# Nanobody variants against an addiction module antitoxin

The target is an addiction module antitoxin from Pseudomonadota, possibly a single domain of it.

Target sequence: MKLIWRPEAVEDATTILDYVADRNRDAAERLSTSIAACADRLADHPFMYRPGRADGTREAVVHPNYLLIYRVVPGMIEIVNVVHARRDYP

Starting nanobody, numbered sequentially and not by an antibody scheme: QLQLVESGGGLVQAGGSLRLSCTASGNTMSMGWFRQGPGKEREFVASIIVPIGFTYYVDSVKGRFTISRDNAKNTLYLQMNSLKSEDTAVYYCAAAIGTYILQASHWGKGTRVTVSS

Modelled complex:
């Protein structure tokens, strides 16, 4: 199944990674790896994670503090945002 | 100390293909390729945020060049297809601590690519 990232989700991910890297470079590398691994799992298992707060979205846990917000559409998964689990997405 | 070593440059006829490699001695958030042609300023070619895999290209190479990375080998690649004489340059591997490659702090010594007519 094809996976794409909305421009907003790319910006979210890069902002988060730069924030984390400024504080702990190894933590940023681990988070980047976790995001990549989560995206790969979504391509094979698009429904393994729970529905999101907004209609038509689902949320995947990449880290206790971070979620990928995504949609499953015909033949494709669309990552729409990356959010902080406690600050941006109650 | 991060070190970057390029390889794969050479002479190729126009329309041909070449793959550049860059081996990194450590981890970084972004890697990329820059090039400097005869009498020109160094210019951005392509970059990738690692290991997540977001890629960016200068317009003149879109559809012809593909940047990729083997995370297990810590090796960056640039696949160059449909080469043109304008692609003749020394190609430099670069790395940045953050996601923005234009703030690269580490550079390789370069590998020469010559595209003949």
């Amino acid at each position: 199944m094809k996976l794409i990232w909305r421009p907003e989700a790319v910006e979210d991910a890069t902002t988060i990674l730069d924030y984390v890297a400024d504080r702990n470079r190894d933590a940023a590398e681990r988070l980047s790896t976790s995001i990549a691994a989560c995206a790969d799992r979504l391509a094979d298992h698009p429904f393994m994670y729970r529905p999101g707060r907004a209609d038509g979205t689902r949320e995947a846990v990449v880290h206790p503090n971070y979620l990928l917000i995504y949609r499953v559409v015909p033949g494709m998964i669309e990552i729409v945002n990356v959010v902080h689990a406690r600050r941006d997405y109650p | 100390q991060l070190q970057l070593v390029e390889s794969g440059g050479g002479l190729v006829q126009a329309g041909g293909s070449l793959r550049l490699s860059c081996t990194a001695s450590g981890n970084t958030m972004s890697m990329g390729w820059f090039r400097q042609g005869p009498g020109k300023e160094r210019e951005f070619v392509a970059s990738i945020i690692v290991p997540i895999g977001f890629t960016y290209y200068v317009d003149s190479v879109k559809g012809r060049f593909t940047i990729s990375r083997d995370n297990a080998k810590n090796t960056l690649y640039l696949q160059m297809n449909s080469l043109k004489s304008e692609d003749t340059a020394v190609y430099y591997c670069a790395a940045a601590i953050g996601t923005y490659i234009l703030q690269a702090s580490h550079w390789g010594k370069g590998t020469r690519v010559t595209v003949s007519s």

All structures and binding effects described here are computed predictions, and experiments might show something different.

## The three binding loops

The mutant V50K+F54Y, altered in the nanobody's second binding loop (CDR2), is a poorer predicted binder than the starting design. It replaces a small branched side chain with a long, positively charged one and adds a hydroxyl to an aromatic ring. Neither molecule is placed reliably on the target, so contacts cannot explain the difference. The starting design remains the parent, meaning the best design so far, on which the next mutant is built.

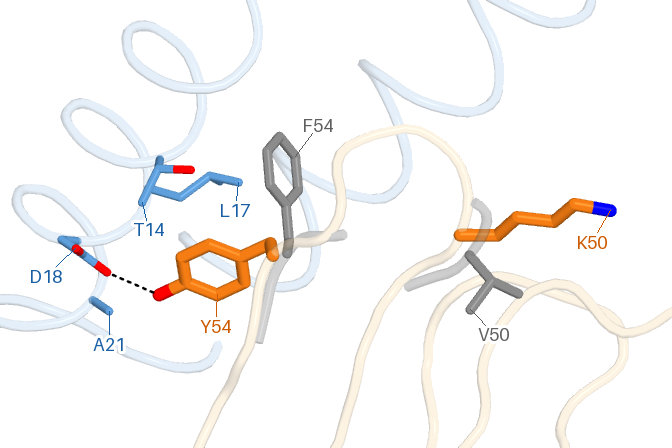
V50K+F54Y near target Thr14, Leu17, Asp18 and Ala21, with the parent overlaid on the mutant's pose, old side chains in gray, new ones in orange and target residues in blue. In every panel, a dashed line is a polar contact in that particular model; the description keeps to bonds found in a majority of the models.

T99H, in the third loop (CDR3), is predicted to impair binding. A compact hydroxyl-bearing side chain gives way to a larger imidazole ring, but the docking is uncertain with either residue and offers no structural explanation.

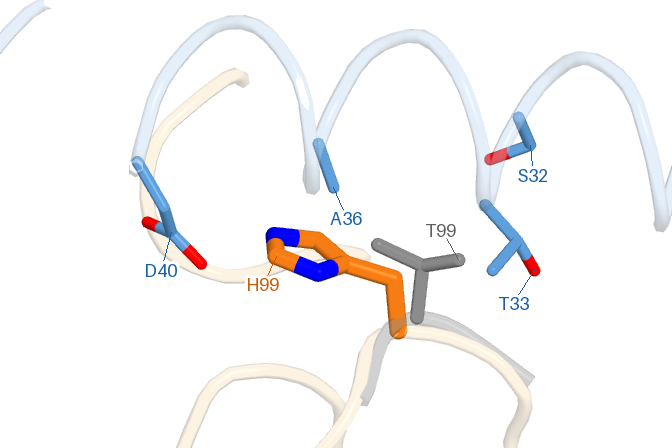
T99H with target Ser32, Thr33, Ala36 and Asp40, the parent overlaid on the mutant's pose.

With M29S, in the first loop (CDR1), predicted affinity is lower. Serine lacks the reach and nonpolar surface of methionine, although without a dependable binding mode no particular contact can be said to be lost. The parent keeps Met29.

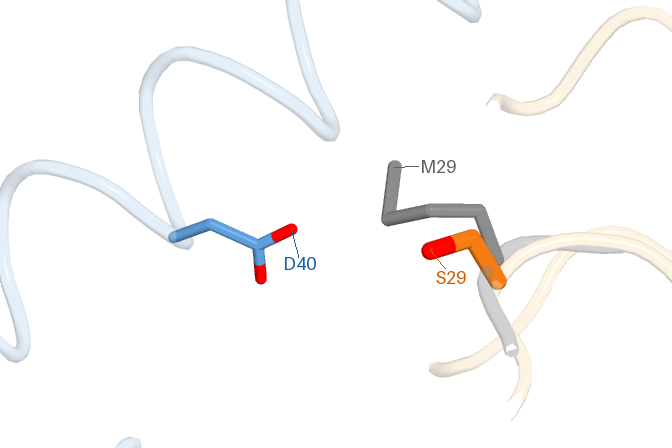
M29S and target Asp40, with the parent superimposed on the mutant's pose.

P51N+F54I makes the modelled interaction much stronger, and this mutant becomes the parent. The nanobody now adopts a defined position. Its Asn51 hydrogen-bonds to Ser32 and Thr33 on a target helix and rests against Ser32, while its Ile54 packs against target Trp5, on a strand, and Val10, on another helix. The chemistry is well matched at both sites, with an amide meeting two polar residues and an aliphatic side chain meeting a hydrophobic patch. Removing proline may also let the loop adjust. Because the mutations arrive together, their shares of the gain are unknown.

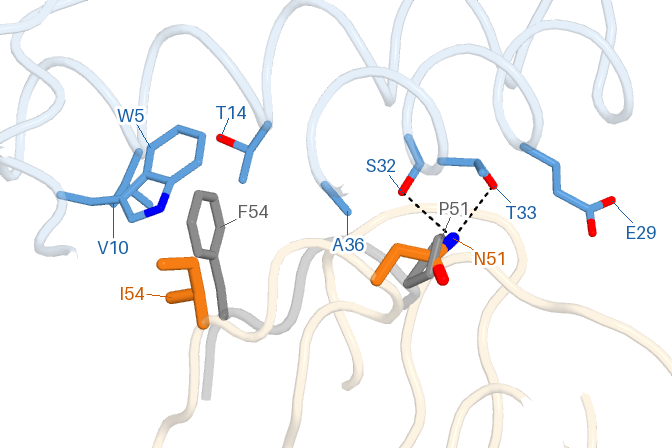
P51N+F54I among target Trp5, Val10, Ser32, Thr33 and neighbouring residues.

## CDR1, CDR3 and the target helices

M29F+T99K is predicted to be strongly deleterious. In the parent, nanobody Met29 lies against target Leu17 and Ala28. Nanobody Thr99 fits against target Thr14, Leu17 and Asp18, and forms both backbone and side-chain hydrogen bonds with Asp18. The mutant has no well-defined position on the target. Lysine could in principle pair with aspartate, but it may be too long for this close fit, and a rigid phenyl ring may not settle where flexible methionine does. Either mutation could be responsible.

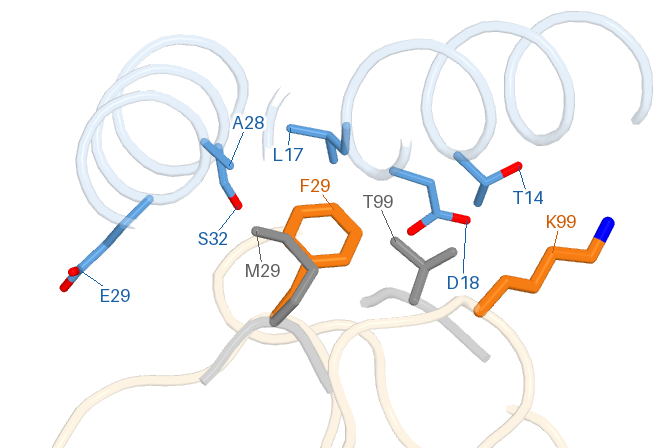
M29F+T99K laid onto the parent's pose, with target Thr14, Leu17, Asp18, Ala28, Glu29 and Ser32.

Predicted affinity is also far lower for N27G+T99P. The parent's Asn27 touches and hydrogen-bonds to target Glu29, and glycine removes that side chain altogether. Proline at nanobody position 99 has neither a hydroxyl nor a backbone NH to donate to target Asp18. Both mutations also change which loop shapes are accessible. The mutant cannot be docked with confidence, so these explanations are inferred from the parent alone.

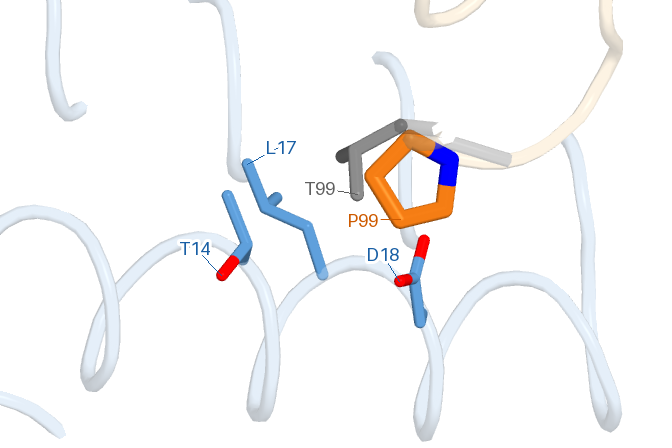
The T99P mutation laid onto the parent's pose, beside target Thr14, Leu17 and Asp18.

I52V+G98I gives a much poorer predicted binder. In the parent, nanobody Ile52 makes a hydrophobic contact with target Ile35, and nanobody Gly98 only grazes target Asp18. No reliable arrangement emerges for the mutant. Valine may be too short to preserve the Ile35 contact, or a bulky, beta-branched isoleucine may disturb the loop next to Thr99; the pair does not distinguish these possibilities.

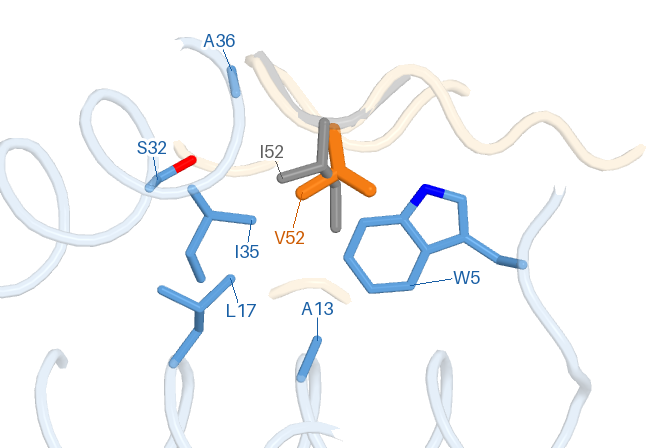
The I52V mutation on the parent's pose, surrounded by target Trp5, Ala13, Leu17, Ser32, Ile35 and Ala36.

T28S+G98N is predicted to improve binding, and both mutations are carried forward. The contacts do not account for the gain. Nanobody residue 28 has no persistent partner on the target as either threonine or serine, and Asn98 brushes target Asp18 only lightly, as glycine does. An effect on loop conformation is possible, but it cannot be assigned to either mutation.

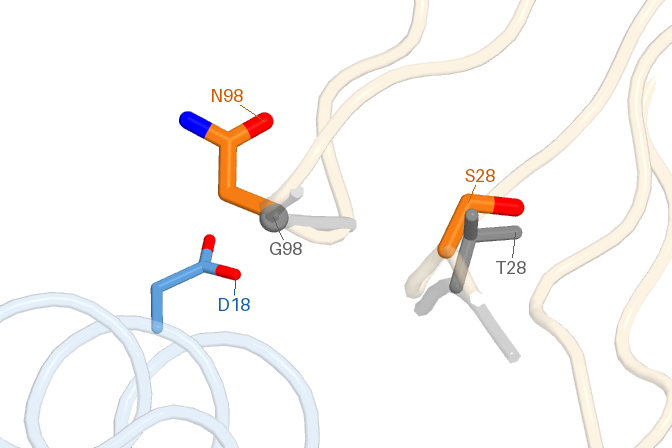
T28S+G98N, shown with target Asp18.

## CDR2 and the surface around target Trp5 and Ser32

The modelled interaction gets much weaker with N51P+I52L. Nanobody Pro51 still sits against target Ser32, but the hydrogen bonds that Asn51 makes to Ser32 and Thr33 are gone. Nanobody Leu52 keeps the contact with target Ile35 and also reaches Ala36. Since packing is preserved, the missing hydrogen bonds or the backbone restraint of proline are the likelier cause, although a cost from leucine cannot be excluded.

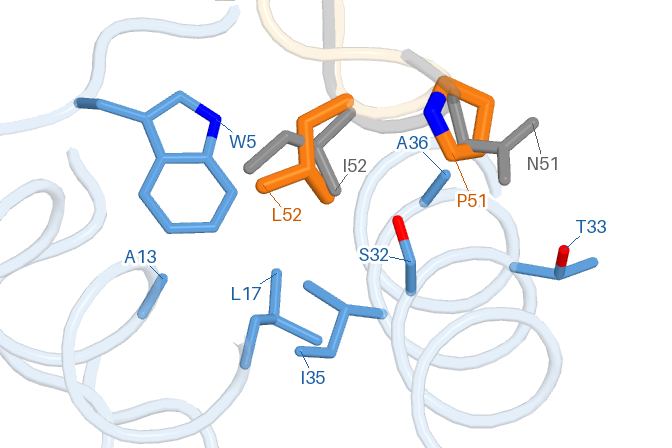
N51P+I52L with target Ser32, Thr33, Ile35, Ala36 and nearby residues.

The single mutation I49Q is predicted to impair binding severely. Nanobody Ile49 makes only glancing contact with target Thr14, yet with glutamine there the complex is no longer well defined. So small a contact does not explain so large an effect. Isoleucine at the base of CDR2 may instead support the loop through hydrophobic packing within the nanobody, a role that a polar amide would fill poorly.

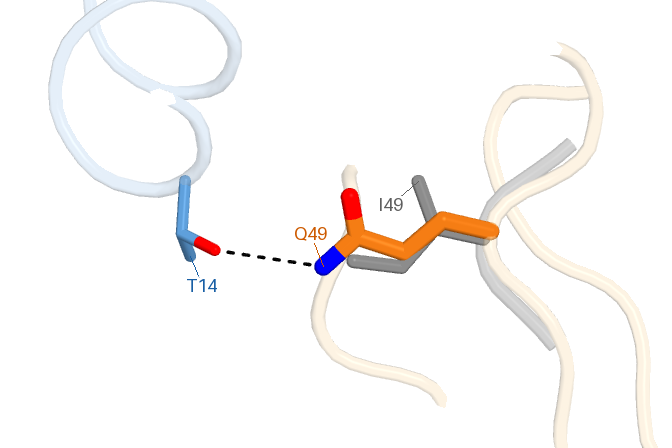
I49Q next to target Thr14.

For V50T+T99H, predicted affinity is far lower than for the parent. Nanobody Val50 is only marginally in contact with target Ser32, and threonine keeps its shape while adding polarity. Histidine is the larger change, putting a ring where Thr99 nestles against target Thr14 and Leu17 and hydrogen-bonds to Asp18. The mutant's placement is uncertain. T99H alone is also unfavorable in the starting design, which casts suspicion on it here without clearing V50T.

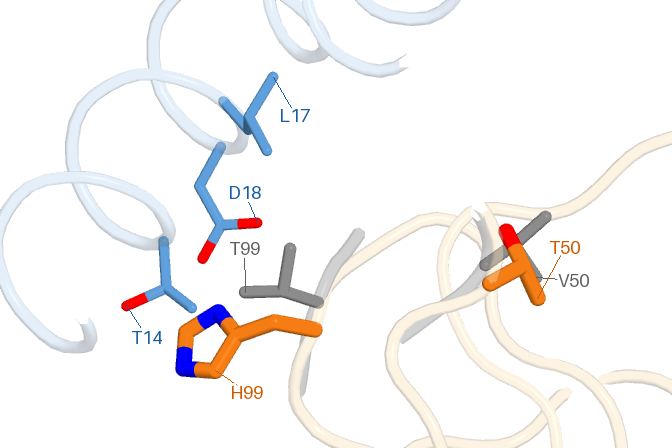
V50T+T99H, with target Thr14, Leu17 and Asp18 drawn.

I54R is predicted to be highly deleterious. The parent's Ile54 covers target Trp5 and Val10, whereas the arginine mutant finds no convincing binding mode. Arginine can stack on tryptophan in some settings, but this patch appears to prefer a compact nonpolar partner to a long, charged one. As a single mutation, I54R shows that position 54 matters to the prediction in its own right.

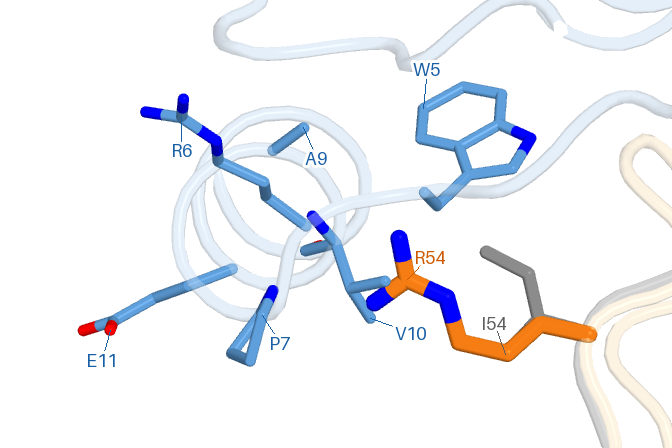
I54R laid onto the parent's pose, near target Trp5, Arg6, Pro7, Ala9, Val10 and Glu11.

## Loop contacts along the target from Asp18 to Ile35

I97R is predicted to be neutral, and the parent keeps isoleucine. Both side chains at this CDR3 position lie against target Arg25. Bringing two arginines together carries no evident net penalty, perhaps because their aliphatic portions can touch while their charged ends remain in solvent.

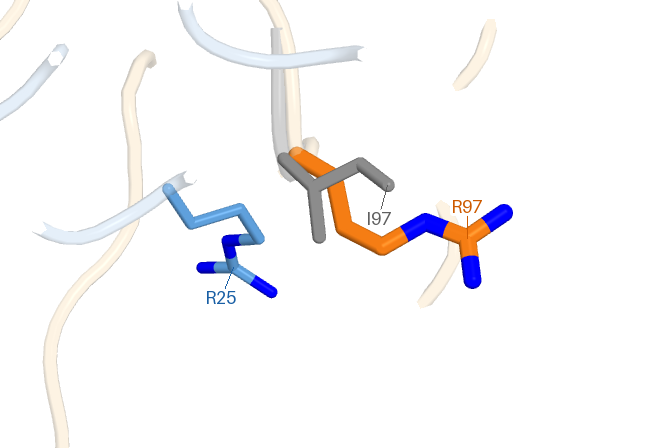
I97R beside target Arg25.

M29Y+N51P is a far poorer predicted binder than the parent. Nanobody Met29, which contacts target Ala28 in this parent, becomes a bulky aromatic residue, and proline removes the Asn51 amide that bonds to target Ser32 and Thr33. The mutant's position on the target is unresolved. The result agrees with the earlier mutants that introduce Phe29 or Pro51, although each of those also carries a second mutation.

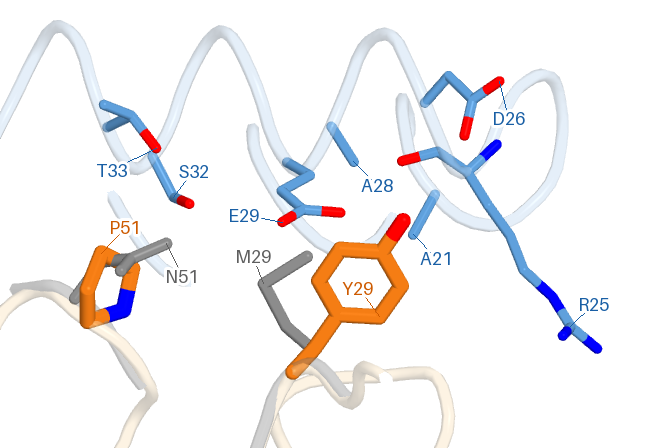
M29Y+N51P on the parent's pose, with target residues including Ala28, Glu29, Ser32 and Thr33.

With N51S+I54V, the modelled interaction gets weaker. Nanobody Ser51 touches target Ser32 and Ile35 but does not reproduce the hydrogen bonds of asparagine to Ser32 and Thr33. Nanobody Val54 retains target Val10 and loses Trp5, while the unmutated Ile52 exchanges its contact with target Ile35 for one with Trp5. Both mutations conserve general chemistry but shorten the side chain, suggesting that reach matters at one or both sites.

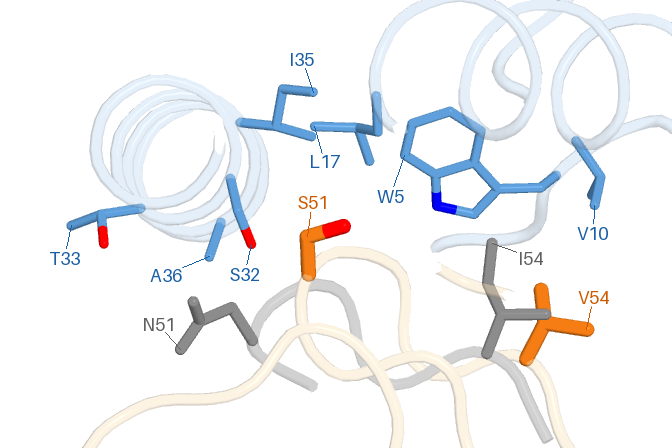
N51S+I54V with target Trp5, Val10, Ser32, Thr33, Ile35 and their neighbours.

I52L+N98D lowers predicted affinity. Nanobody Leu52 meets target Ile35, as isoleucine does. Nanobody Asp98, however, presses against target Asp18, which Asn98 only skims, and so places two negative charges close together. Repulsion between these short acidic side chains is a plausible cause, but I52L is never tested alone and may contribute.

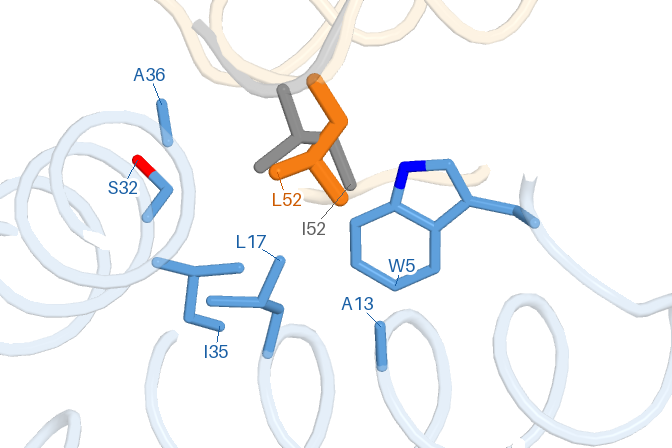
The I52L mutation among target Trp5, Ala13, Leu17, Ser32, Ile35 and Ala36.

I97Y is predicted to be beneficial and is retained. Nanobody Tyr97 packs against target Arg25, the same partner as Ile97, and elsewhere nanobody Met29 gains a contact with target Ser32. An aromatic ring offers arginine a broad face and the possibility of a cation–π interaction. That could explain why tyrosine is favored while isoleucine and arginine perform alike, although the added Met29 contact may also help.

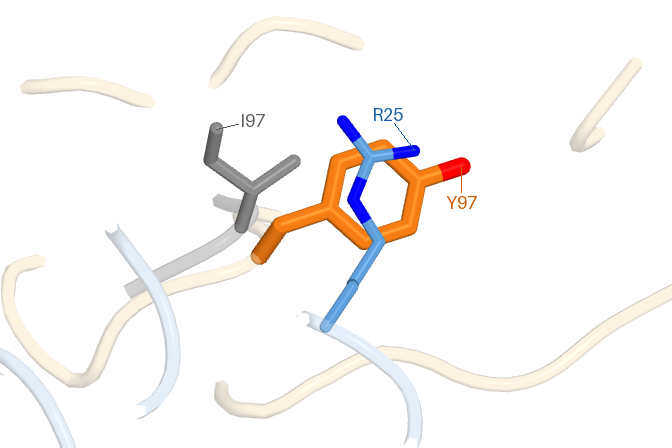
I97Y beside target Arg25.

## The whole interface

The best design of the series is P51N+F54I+T28S+G98N+I97Y. Its predicted affinity is far higher than that of the starting design, and its interface is modelled with moderate confidence.

Final nanobody: QLQLVESGGGLVQAGGSLRLSCTASGNSMSMGWFRQGPGKEREFVASIIVNIGITYYVDSVKGRFTISRDNAKNTLYLQMNSLKSEDTAVYYCAAAYNTYILQASHWGKGTRVTVSS

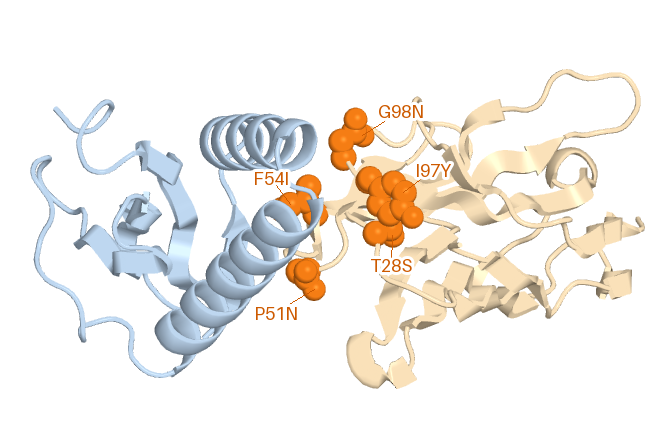
The whole final complex, with the target in pale blue, the nanobody in pale orange and side chains that differ from the start as orange spheres.

The predictions favor a binder that combines closely fitted nonpolar side chains with small, uncharged hydrogen-bonding ones. On the nonpolar side, nanobody Ile54 covers target Trp5 and Val10, Ile52 meets target Ile35, and flexible Met29 lies across target Leu17, Ala28 and Ser32. On the polar side, nanobody Asn51 bonds to target Ser32 and Thr33, and Thr99 bonds to target Asp18 while fitting against Thr14 and Leu17. Nanobody Asn27 adds packing against target Glu29. Opposite target Arg25, position 97 accepts varied side chains, with tyrosine the best of those tried.

The predictions most clearly disfavor arginine at nanobody position 54, glutamine in place of Ile49 despite its minimal target contact, and, in the starting design, histidine at 99 or serine at 29. Paired mutations give less specific warnings against other replacements of Thr99, proline at 51, shorter side chains at 51, 52 or 54, and aromatic rings at 29. They likewise argue against isoleucine or aspartate at position 98, next to target Asp18, where the favored design carries a neutral asparagine.